The starting design is a nanobody (VHH) modelled against a largely helical site on a nucleotide modification associated domain-containing protein from Gottschalkiaceae. Structures and binding effects alike are evaluated by computer, and none is measured.

Target: MIEFVEDSEEADNVYVDNNYTYVDNDKIRLHEGICKSLNHMYRAKNADYGDSFTKVREEYPNVVLIHLMEKIERLKTIDKNMTTKVDESREDTLKDIANYCIMELVEMQMENK

Starting nanobody: QVQLVESGGGLVQAGGSLRLSCGASGTWYLISTIGWYRQASGKQRELVASIRSSGQKIYADSVKGRFTISRDNAKNTVYLQMNSLKPEDTAVYYCKAREHFLGEVSDYWGQGTQVTVSS

Modelled complex:
């Protein structure tokens, strides 16, 4: 029971956190919005990249680490230059890191099915 | 595969204002940067203003304080408000969108809209 459920067939066990509700917190709202944006990006490209990532990962199980190492080196370069003129922006690099991490988590769940 | 449609160009007197619009169709969420470039007759195309998905804005020095870029994510549209227009702002203005996903970059251009500022 780890699946995200919207119209749950198991809906009677909805979690409500009595210690905080969904307060109008700018950080919480922004975090949710960014997560939704990452999912929309992945949906738009899933047919092209989802299968490719899975296939490469089968041959090279550490492929996500390689991608992350490249992106981290890119962030280090961007931070040293402190400029907006680089081909890949800091936020583009961060979104790629986040999507690669989420894609790896998806693969791990698919393996347990 | 983003298609870009500019509108709002035209003839205006010096000191006047125009608002350009660029509507984007396709995968709006993949657009990391969208903005405006211009090309005056006999010159190279130059950046005017751009806006990232985060809201970060970049302006050419020649237009700072006069031009304002904005985006409306609900309408998949970017606007360029051009105030205090000068004859040297006369150019064809092009909308450009950059898609980015997992290191892959694609650039898309509109067909351009003419802005003419008369003295």
């Amino acid at each position: 029971m780890i699946e995200f459920v919207e119209d749950s067939e198991e809906a009677d066990n909805v979690y409500v956190d009595n210690n905080y509700t969904y307060v109008d917190n700018d950080k919480i709202r922004l975090h949710e919005g960014i997560c939704k944006s990452l999912n929309h990006m992945y949906r738009a490209k899933n047919a092209d990249y989802g299968d490719s990532f899975t296939k490469v990962r089968e041959e090279y199980p550490n492929v996500v680490l390689i991608h992350l190492m490249e992106k981290i080196e890119r962030l280090k370069t961007i931070d040293k230059n402190m400029t907006t003129k680089v081909d890949e922006s800091r936020e583009d690099t961060l979104k790629d890191i986040a999507n690669y991490c989420i894609m790896e988590l998806v693969e791990m769940q698919m393996e347990n099915k | 595969q983003v298609q870009l449609v500019e509108s709002g160009g035209g003839l205006v007197q010096a000191g006047g204002s125009l608002r350009l619009s660029c509507g984007a169709s396709g995968t709006w969420y993949l657009i990391s940067t969208i903005g405006w470039y211009r090309q005056a007759s006999g010159k190279q195309r130059e950046l005017v203003a751009s806006i990232r998905s985060s809201g970060q804005k970049i302006y050419a020095d020649s237009v700072k304080g006069r031009f304002t870029i904005s985006r409306d994510n609900a309408k998949n549209t970017v606007y360029l408000q051009m105030n205090s227009l000068k004859p040297e702002d006369t150019a064809v203005y092009y909308c450009k969108a950059r898609e980015h996903f997992l290191g892959e970059v694609s650039d898309y251009w509109g067909q351009g809209t003419q802005v003419t500022v008369s003295s």

Numbering is sequential along each chain rather than by an antibody scheme, and all mutations are in the binder. In CDR1, T27, Y29 and L30 rest along the target helix bearing H40, M41, A44 and K45. CDR2 hydrogen-bonds to target S89, E91 and K95. In CDR3, F101 lies against target M41, Y42, K45 and Y49, while L102 meets target Y49, D96, Y100 and M103. Binder H100 and the backbones of L102 and G103 hydrogen-bond to target D96.

## Variant 1

S53H+F101W is predicted to be tolerated, leaving the starting design in place. In CDR2, H53 gives up the serine's hydrogen bond to target K95 and only grazes the surface. In CDR3, the larger W101 trades target Y49 for N99 and M103. The binder repositions, and its R98 forms a salt bridge with target D87. Gains and losses may cancel, but the two mutations cannot be separated.

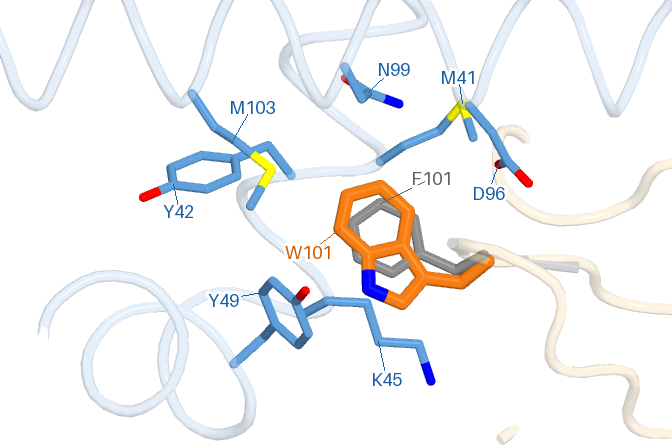
F101W near target M41, Y42, K45, Y49, N99 and M103, with the old side chain gray, the new one orange and target residues blue. Throughout, dashed lines are the polar contacts of just the one model drawn; some don't hold up in repeat predictions, and the text doesn't count them.

## Variant 2

G103D leaves predicted affinity about level and is not kept. This CDR3 position exchanges a backbone hydrogen bond to target D96 for a salt bridge with target K71. As the binder moves, its E104 also pairs with target K45. The new charge pairs plausibly do no more than compensate for the lost bond.

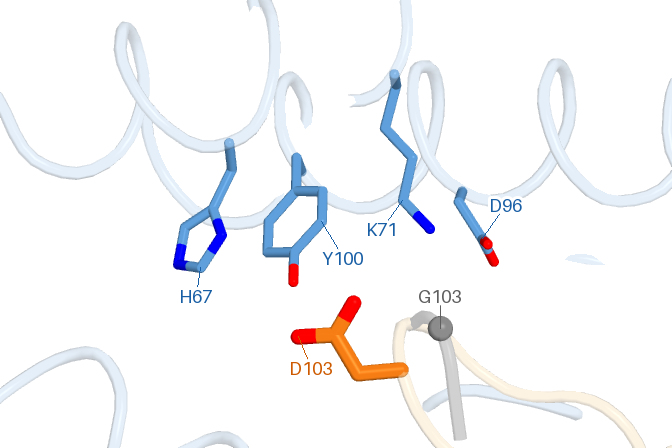
G103D beside target H67, K71, D96 and Y100.

## Variant 3

With Y29D, predicted affinity rises, and the variant becomes the best design so far. The CDR1 tyrosine simply leaned on target H40. In a shifted binding position, aspartate lies against both target S37 and H40 and hydrogen-bonds to them. A short carboxylate is a natural partner for hydroxyl and imidazole groups, which probably explains the gain.

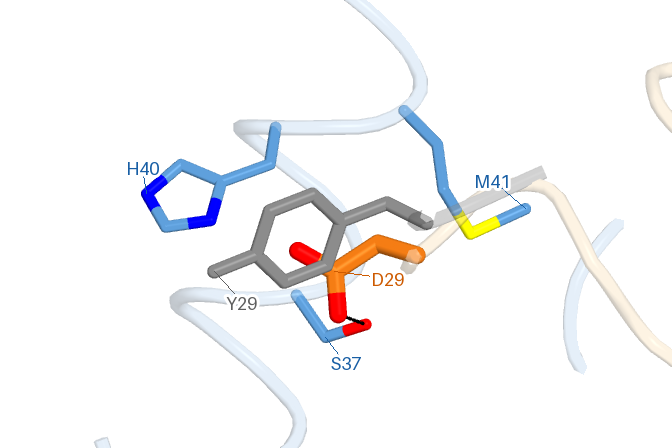
Y29D with target S37, H40 and M41.

## Variant 4

T33P is expected to bind about as well as the Y29D design and is set aside. Neither threonine nor proline at this CDR1 position makes lasting contact with the target. A salt bridge appears between binder R52 and target D92, with no evident net benefit.

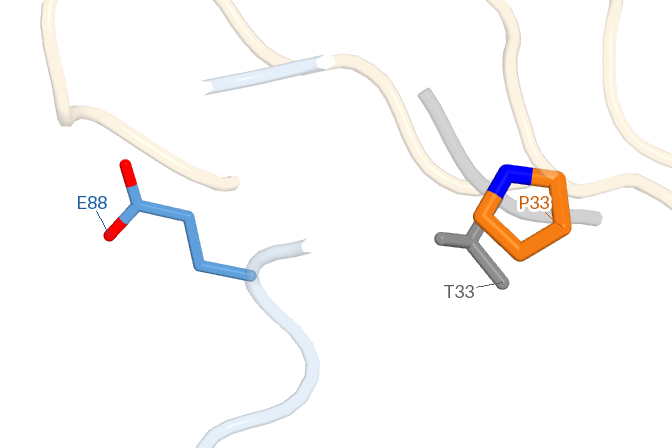
T33P shown with target E88.

## Variant 5

L102I is predicted to be damaging and is dropped. Leucine in CDR3 sits against target D96, Y100 and M103, with its backbone bonded to D96. Isoleucine loses D96 while adding target M41, Y42, K45 and N99. The binder moves, and although its S32 gains a hydrogen bond to target D92, CDR1 releases target S37 and A44. Branching nearer the backbone may force a broader but poorer fit.

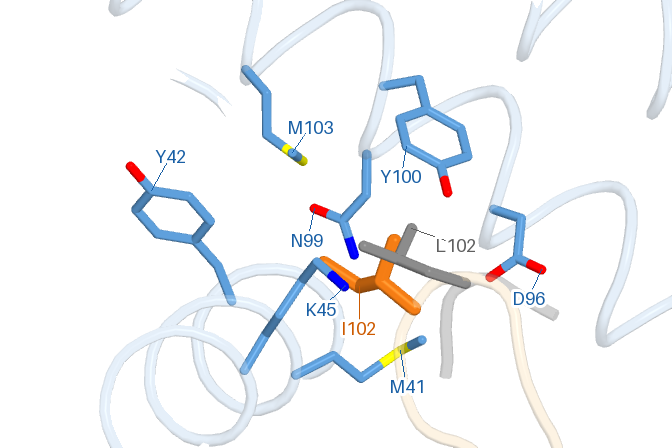
L102I among target M41, Y42, K45, D96, N99, Y100 and M103.

## Variant 6

By the model, L102H is far less likely to bind, so leucine stays. No reliable arrangement of the complex emerges, and the new contacts cannot be described. A rigid, polar ring may be a poor substitute for leucine against target Y100 and M103.

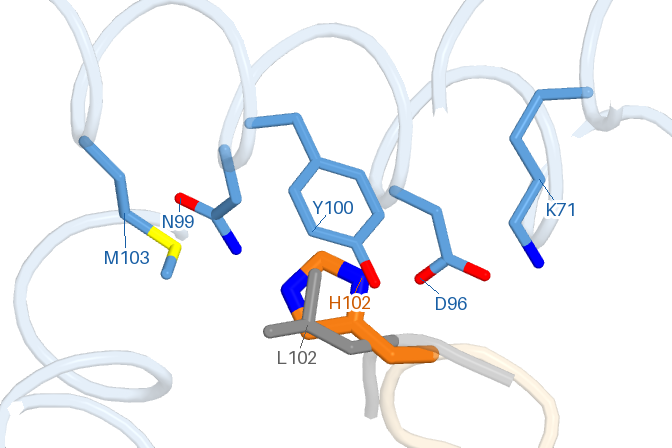
L102H near target K71, D96, N99, Y100 and M103.

## Variant 7

Q56V+F101Y is predicted to be advantageous, and both mutations join Y29D in the best design so far. Position 56 in CDR2 has no persistent target contact before or after. In CDR3, Y101 keeps the phenylalanine's contacts with target M41, Y42 and K45 but not Y49. The contacts do not explain the improvement, and neither mutation can be credited alone.

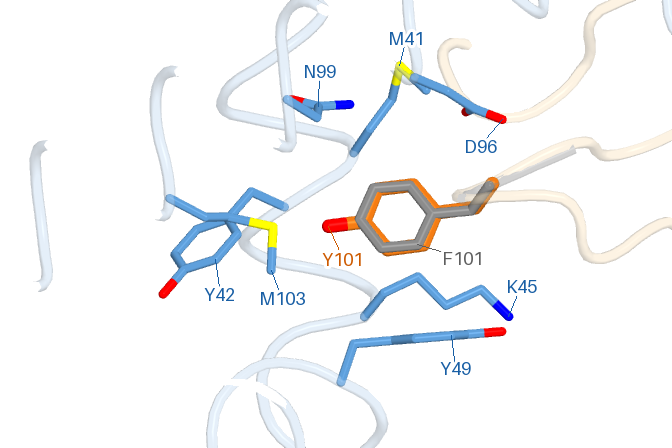
F101Y with target M41, Y42, K45 and Y49.

## Variant 8

Predicted affinity is essentially unchanged by S54D, which is not adopted. The CDR2 serine hydrogen-bonds to target E91. Aspartate touches E91 and bonds to it through the backbone, but brings two negative charges close together. Binder S53 loses its bond to target K95, while binder E99 gains a salt bridge with target K45, perhaps balancing the costs.

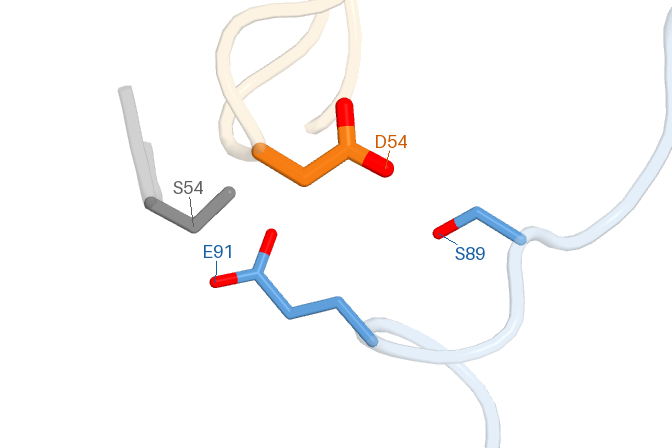
S54D next to target S89 and E91.

## Variant 9

S54D+L102K is expected to be a much weaker binder and is discarded. D54 again meets target E91, with the same changes at binder S53 and E99. Because S54D alone is neutral, the loss points to L102K. Lysine retains the backbone bond to target D96 and contact with target Y100 and M103, but no longer nestles against D96. The backbone bond is evidently insufficient, and placing a charge among nonpolar groups is probably costly.

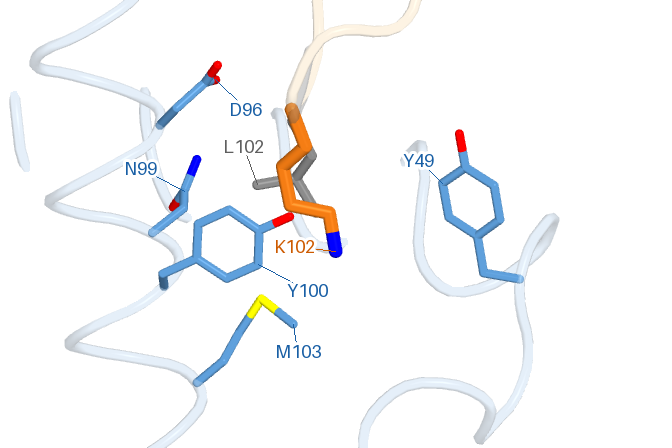
L102K with target Y49, D96, N99, Y100 and M103.

## Variant 10

Predicted affinity falls sharply with H100Y+Y101F, and neither CDR3 mutation is kept. Tyrosine at binder position 100 still lies against target E88 and D92 but lacks the histidine's hydrogen bond to target D96. F101 regains contact with target Y49. The missing bond is a plausible cause, since earlier designs accommodate F101, but the pair does not isolate it.

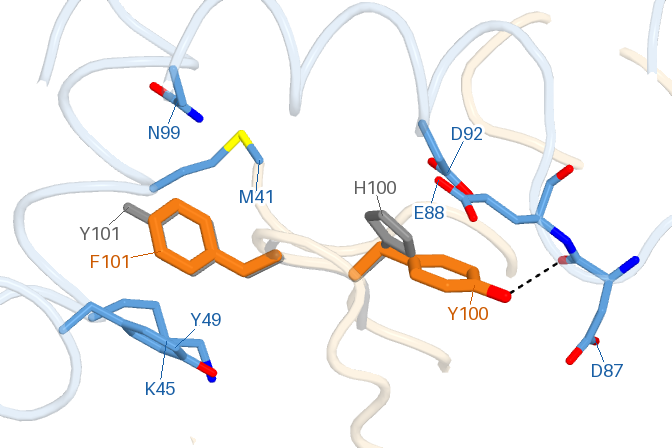
H100Y+Y101F with target M41, K45, Y49, E88 and D92.

## Variant 11

L102I, now in the design carrying Q56V+F101Y, is predicted to be severely damaging and is rejected. Isoleucine again leaves target D96 and spreads toward target M41, Y42, K45 and N99. The binder is displaced, separating its D29 from target S37 and its T27 from target A44. The repeated pattern suggests that side-chain shape here, beyond hydrophobicity, helps set how the whole nanobody sits.

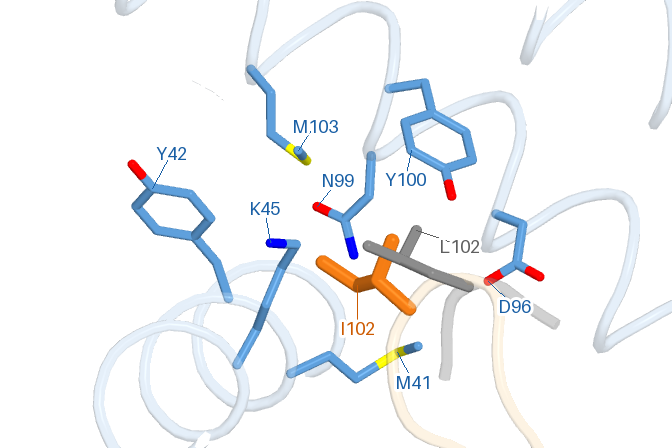
L102I alongside target M41, Y42, K45, D96, N99, Y100 and M103.

## Variant 12

G103L is less likely to bind, by the model, and glycine is retained. The backbone hydrogen bond to target D96 disappears, and leucine only brushes target H67 and Y100. New contacts elsewhere, including a backbone bond from binder L102 to target K71, do not make up the difference. Unlike aspartate at this position, leucine offers no salt bridge, which may be why it fares worse.

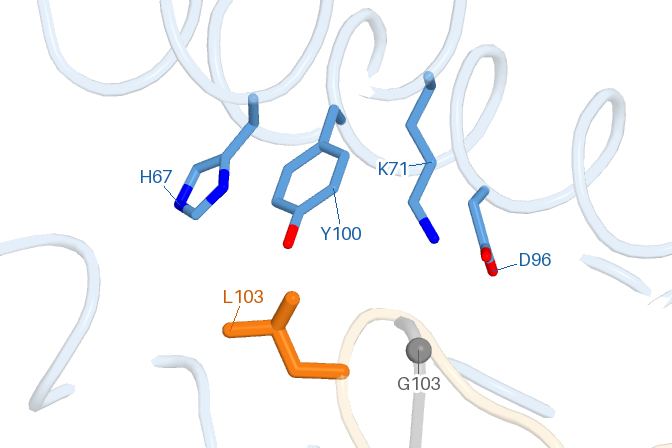
G103L near target H67, K71, D96 and Y100.

## Variant 13

With S32H, predicted affinity drops steeply, so the mutation is left out. The CDR1 serine scarcely reaches target D92, whereas histidine hydrogen-bonds to it and presses against it and target E88. Meanwhile, binder S54 loses its bond to target E91, and binder Y101 loses target Y42. The added bulk may disturb the neighbouring loops more than its own contacts repay.

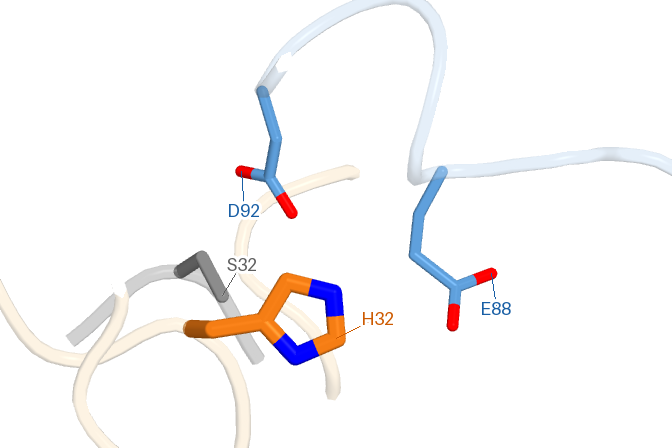
S32H facing target E88 and D92.

## Variant 14

S53W is expected to be a stronger binder and becomes the best design so far. The CDR2 serine hydrogen-bonded to target E91 and K95. Tryptophan instead lies across target I34, S37, M41 and K95 and hydrogen-bonds to S37. The binder resettles, and its Y101 loses target Y42. The indole probably suits this patch because it covers nonpolar surface while also offering a hydrogen-bond donor.

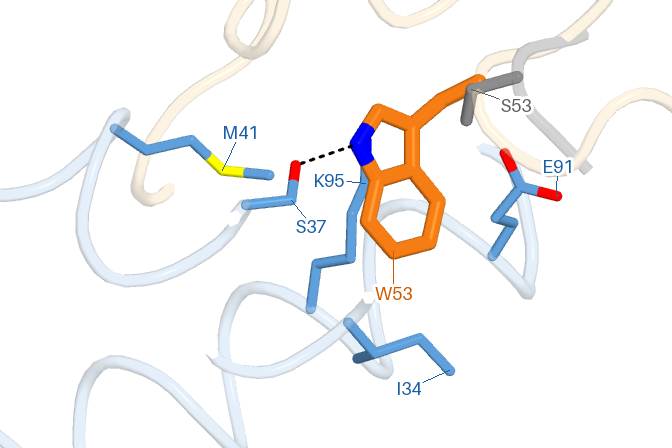
S53W with target I34, S37, M41, E91 and K95.

## Variant 15

W53Y is predicted to be strongly damaging, and tryptophan remains. Tyrosine touches only target S37, without the hydrogen bond, and loses target I34, M41 and K95. Aromatic character alone seems inadequate, consistent with the faint contact made earlier by histidine at this position.

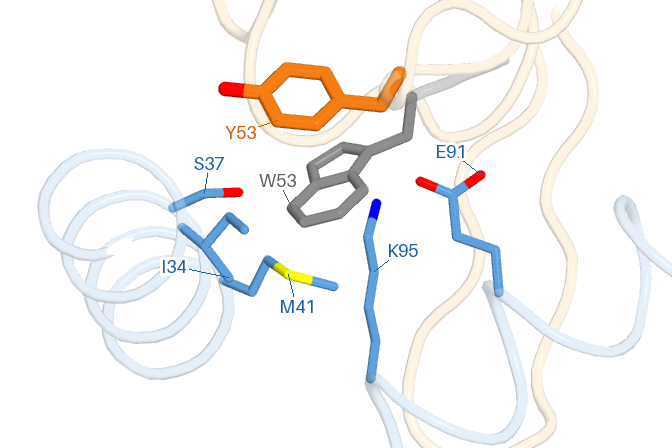
W53Y with target I34, S37, M41, E91 and K95.

## Variant 16

The model makes R52P+Y101W much less likely to bind, and it is not pursued. Proline in CDR2 removes the arginine's contact with target E91. In CDR3, W101 exchanges target Y49 for Y42, N99 and M103. The binder shifts, gaining a salt bridge from its K96 to target E88 but losing CDR1 contacts with target S37 and A44. Proline may strain the loop beside W53, though either mutation could be responsible.

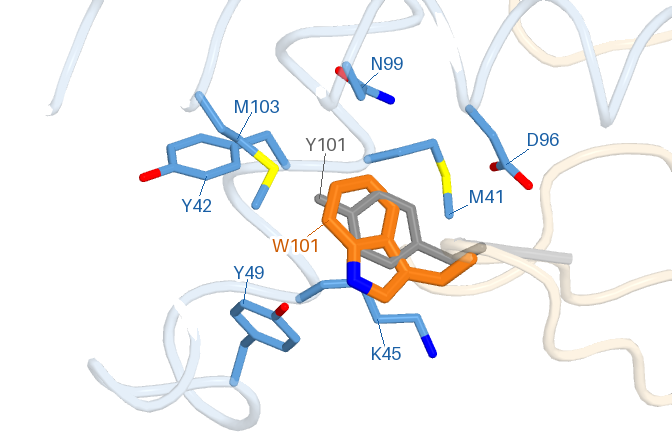
Y101W among target M41, Y42, K45, Y49, N99 and M103.

## Variant 17

Predicted affinity falls a long way with W53R, which is discarded. Arginine loses the tryptophan's contacts and places a positive charge near target K95. In the altered arrangement, binder R52 bonds to target S89 and D92, but this apparently cannot offset the uncovered patch and likely repulsion.

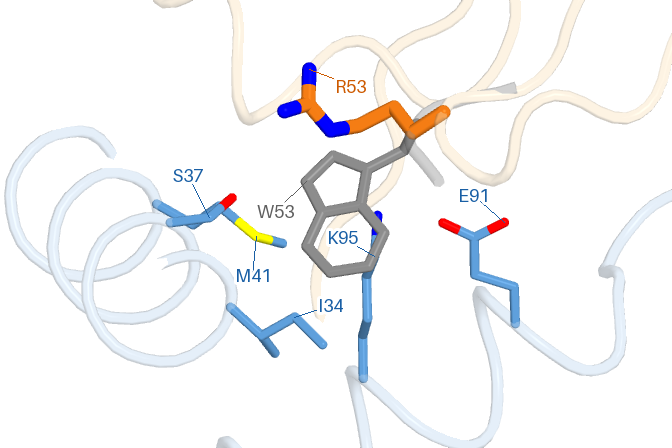
W53R near target I34, S37, M41, E91 and K95.

## Variant 18

W53V+K57H is expected to be a far weaker binder and is not retained. Valine makes no sustained target contact, nor does either residue at position 57 in CDR2. The binder moves, and its T27 and D29 release target A44 and S37, respectively. Valine is probably too short to replace the indole, although a contribution from K57H cannot be excluded.

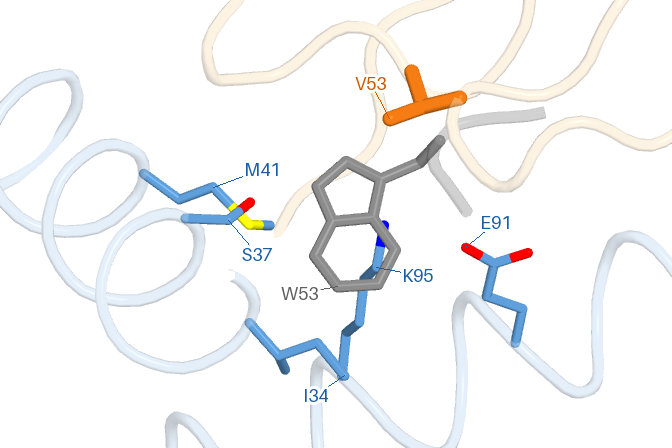
W53V with target I34, S37, M41, E91 and K95.

## Variant 19

The reversion D29Y lowers predicted affinity, so aspartate is kept. Tyrosine touches target S37 and H40 in a shifted complex but hydrogen-bonds to neither. This supports the inference that the polar bonds give aspartate its advantage, even with W53 also engaging target S37.

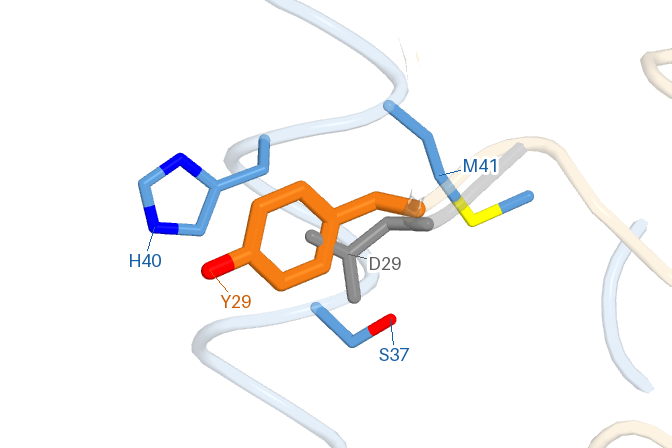
D29Y beside target S37, H40 and M41.

## Final design and target preferences

The best design overall is variant 14, carrying Y29D+S53W+Q56V+F101Y. Its interface is modelled with confidence, and it is predicted to bind much more strongly than the starting design.

Final nanobody: QVQLVESGGGLVQAGGSLRLSCGASGTWDLISTIGWYRQASGKQRELVASIRWSGVKIYADSVKGRFTISRDNAKNTVYLQMNSLKPEDTAVYYCKAREHYLGEVSDYWGQGTQVTVSS

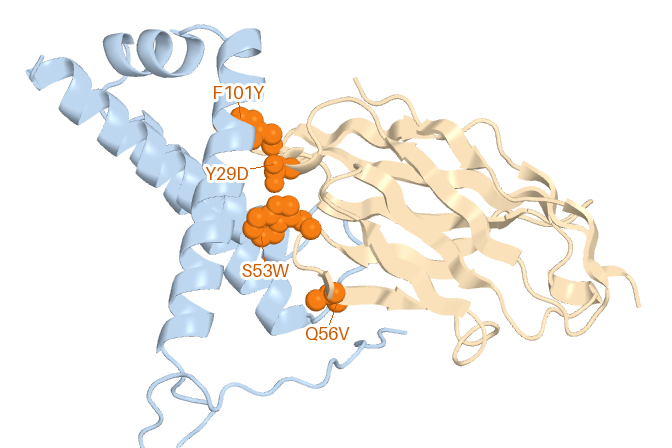
The whole final complex, with the target pale blue, the binder pale orange and side chains that differ from the start as orange spheres.

The predictions favor a short hydrogen-bond acceptor, aspartate, at binder position 29, facing target S37 and H40. They favor tryptophan at 53, spanning target I34, S37, M41 and K95. In CDR3, they favor leucine at 102 against target Y100 and M103, flanked by H100 and G103, with all three hydrogen-bonded to target D96. Position 101 accommodates an aromatic ring against target M41 and K45, though tyrosine's advantage is not separated from that of Q56V.

The predictions argue against isoleucine, histidine or lysine at binder position 102, leucine at 103, histidine at 32, and replacing W53 with tyrosine, arginine or probably valine. Changes to binder R52 and H100 also warrant caution, although they are tested only in pairs. Extra salt bridges repeatedly appear without raising predicted affinity, so the model seems to reward close fit and well-placed hydrogen bonds more than additional charge pairs.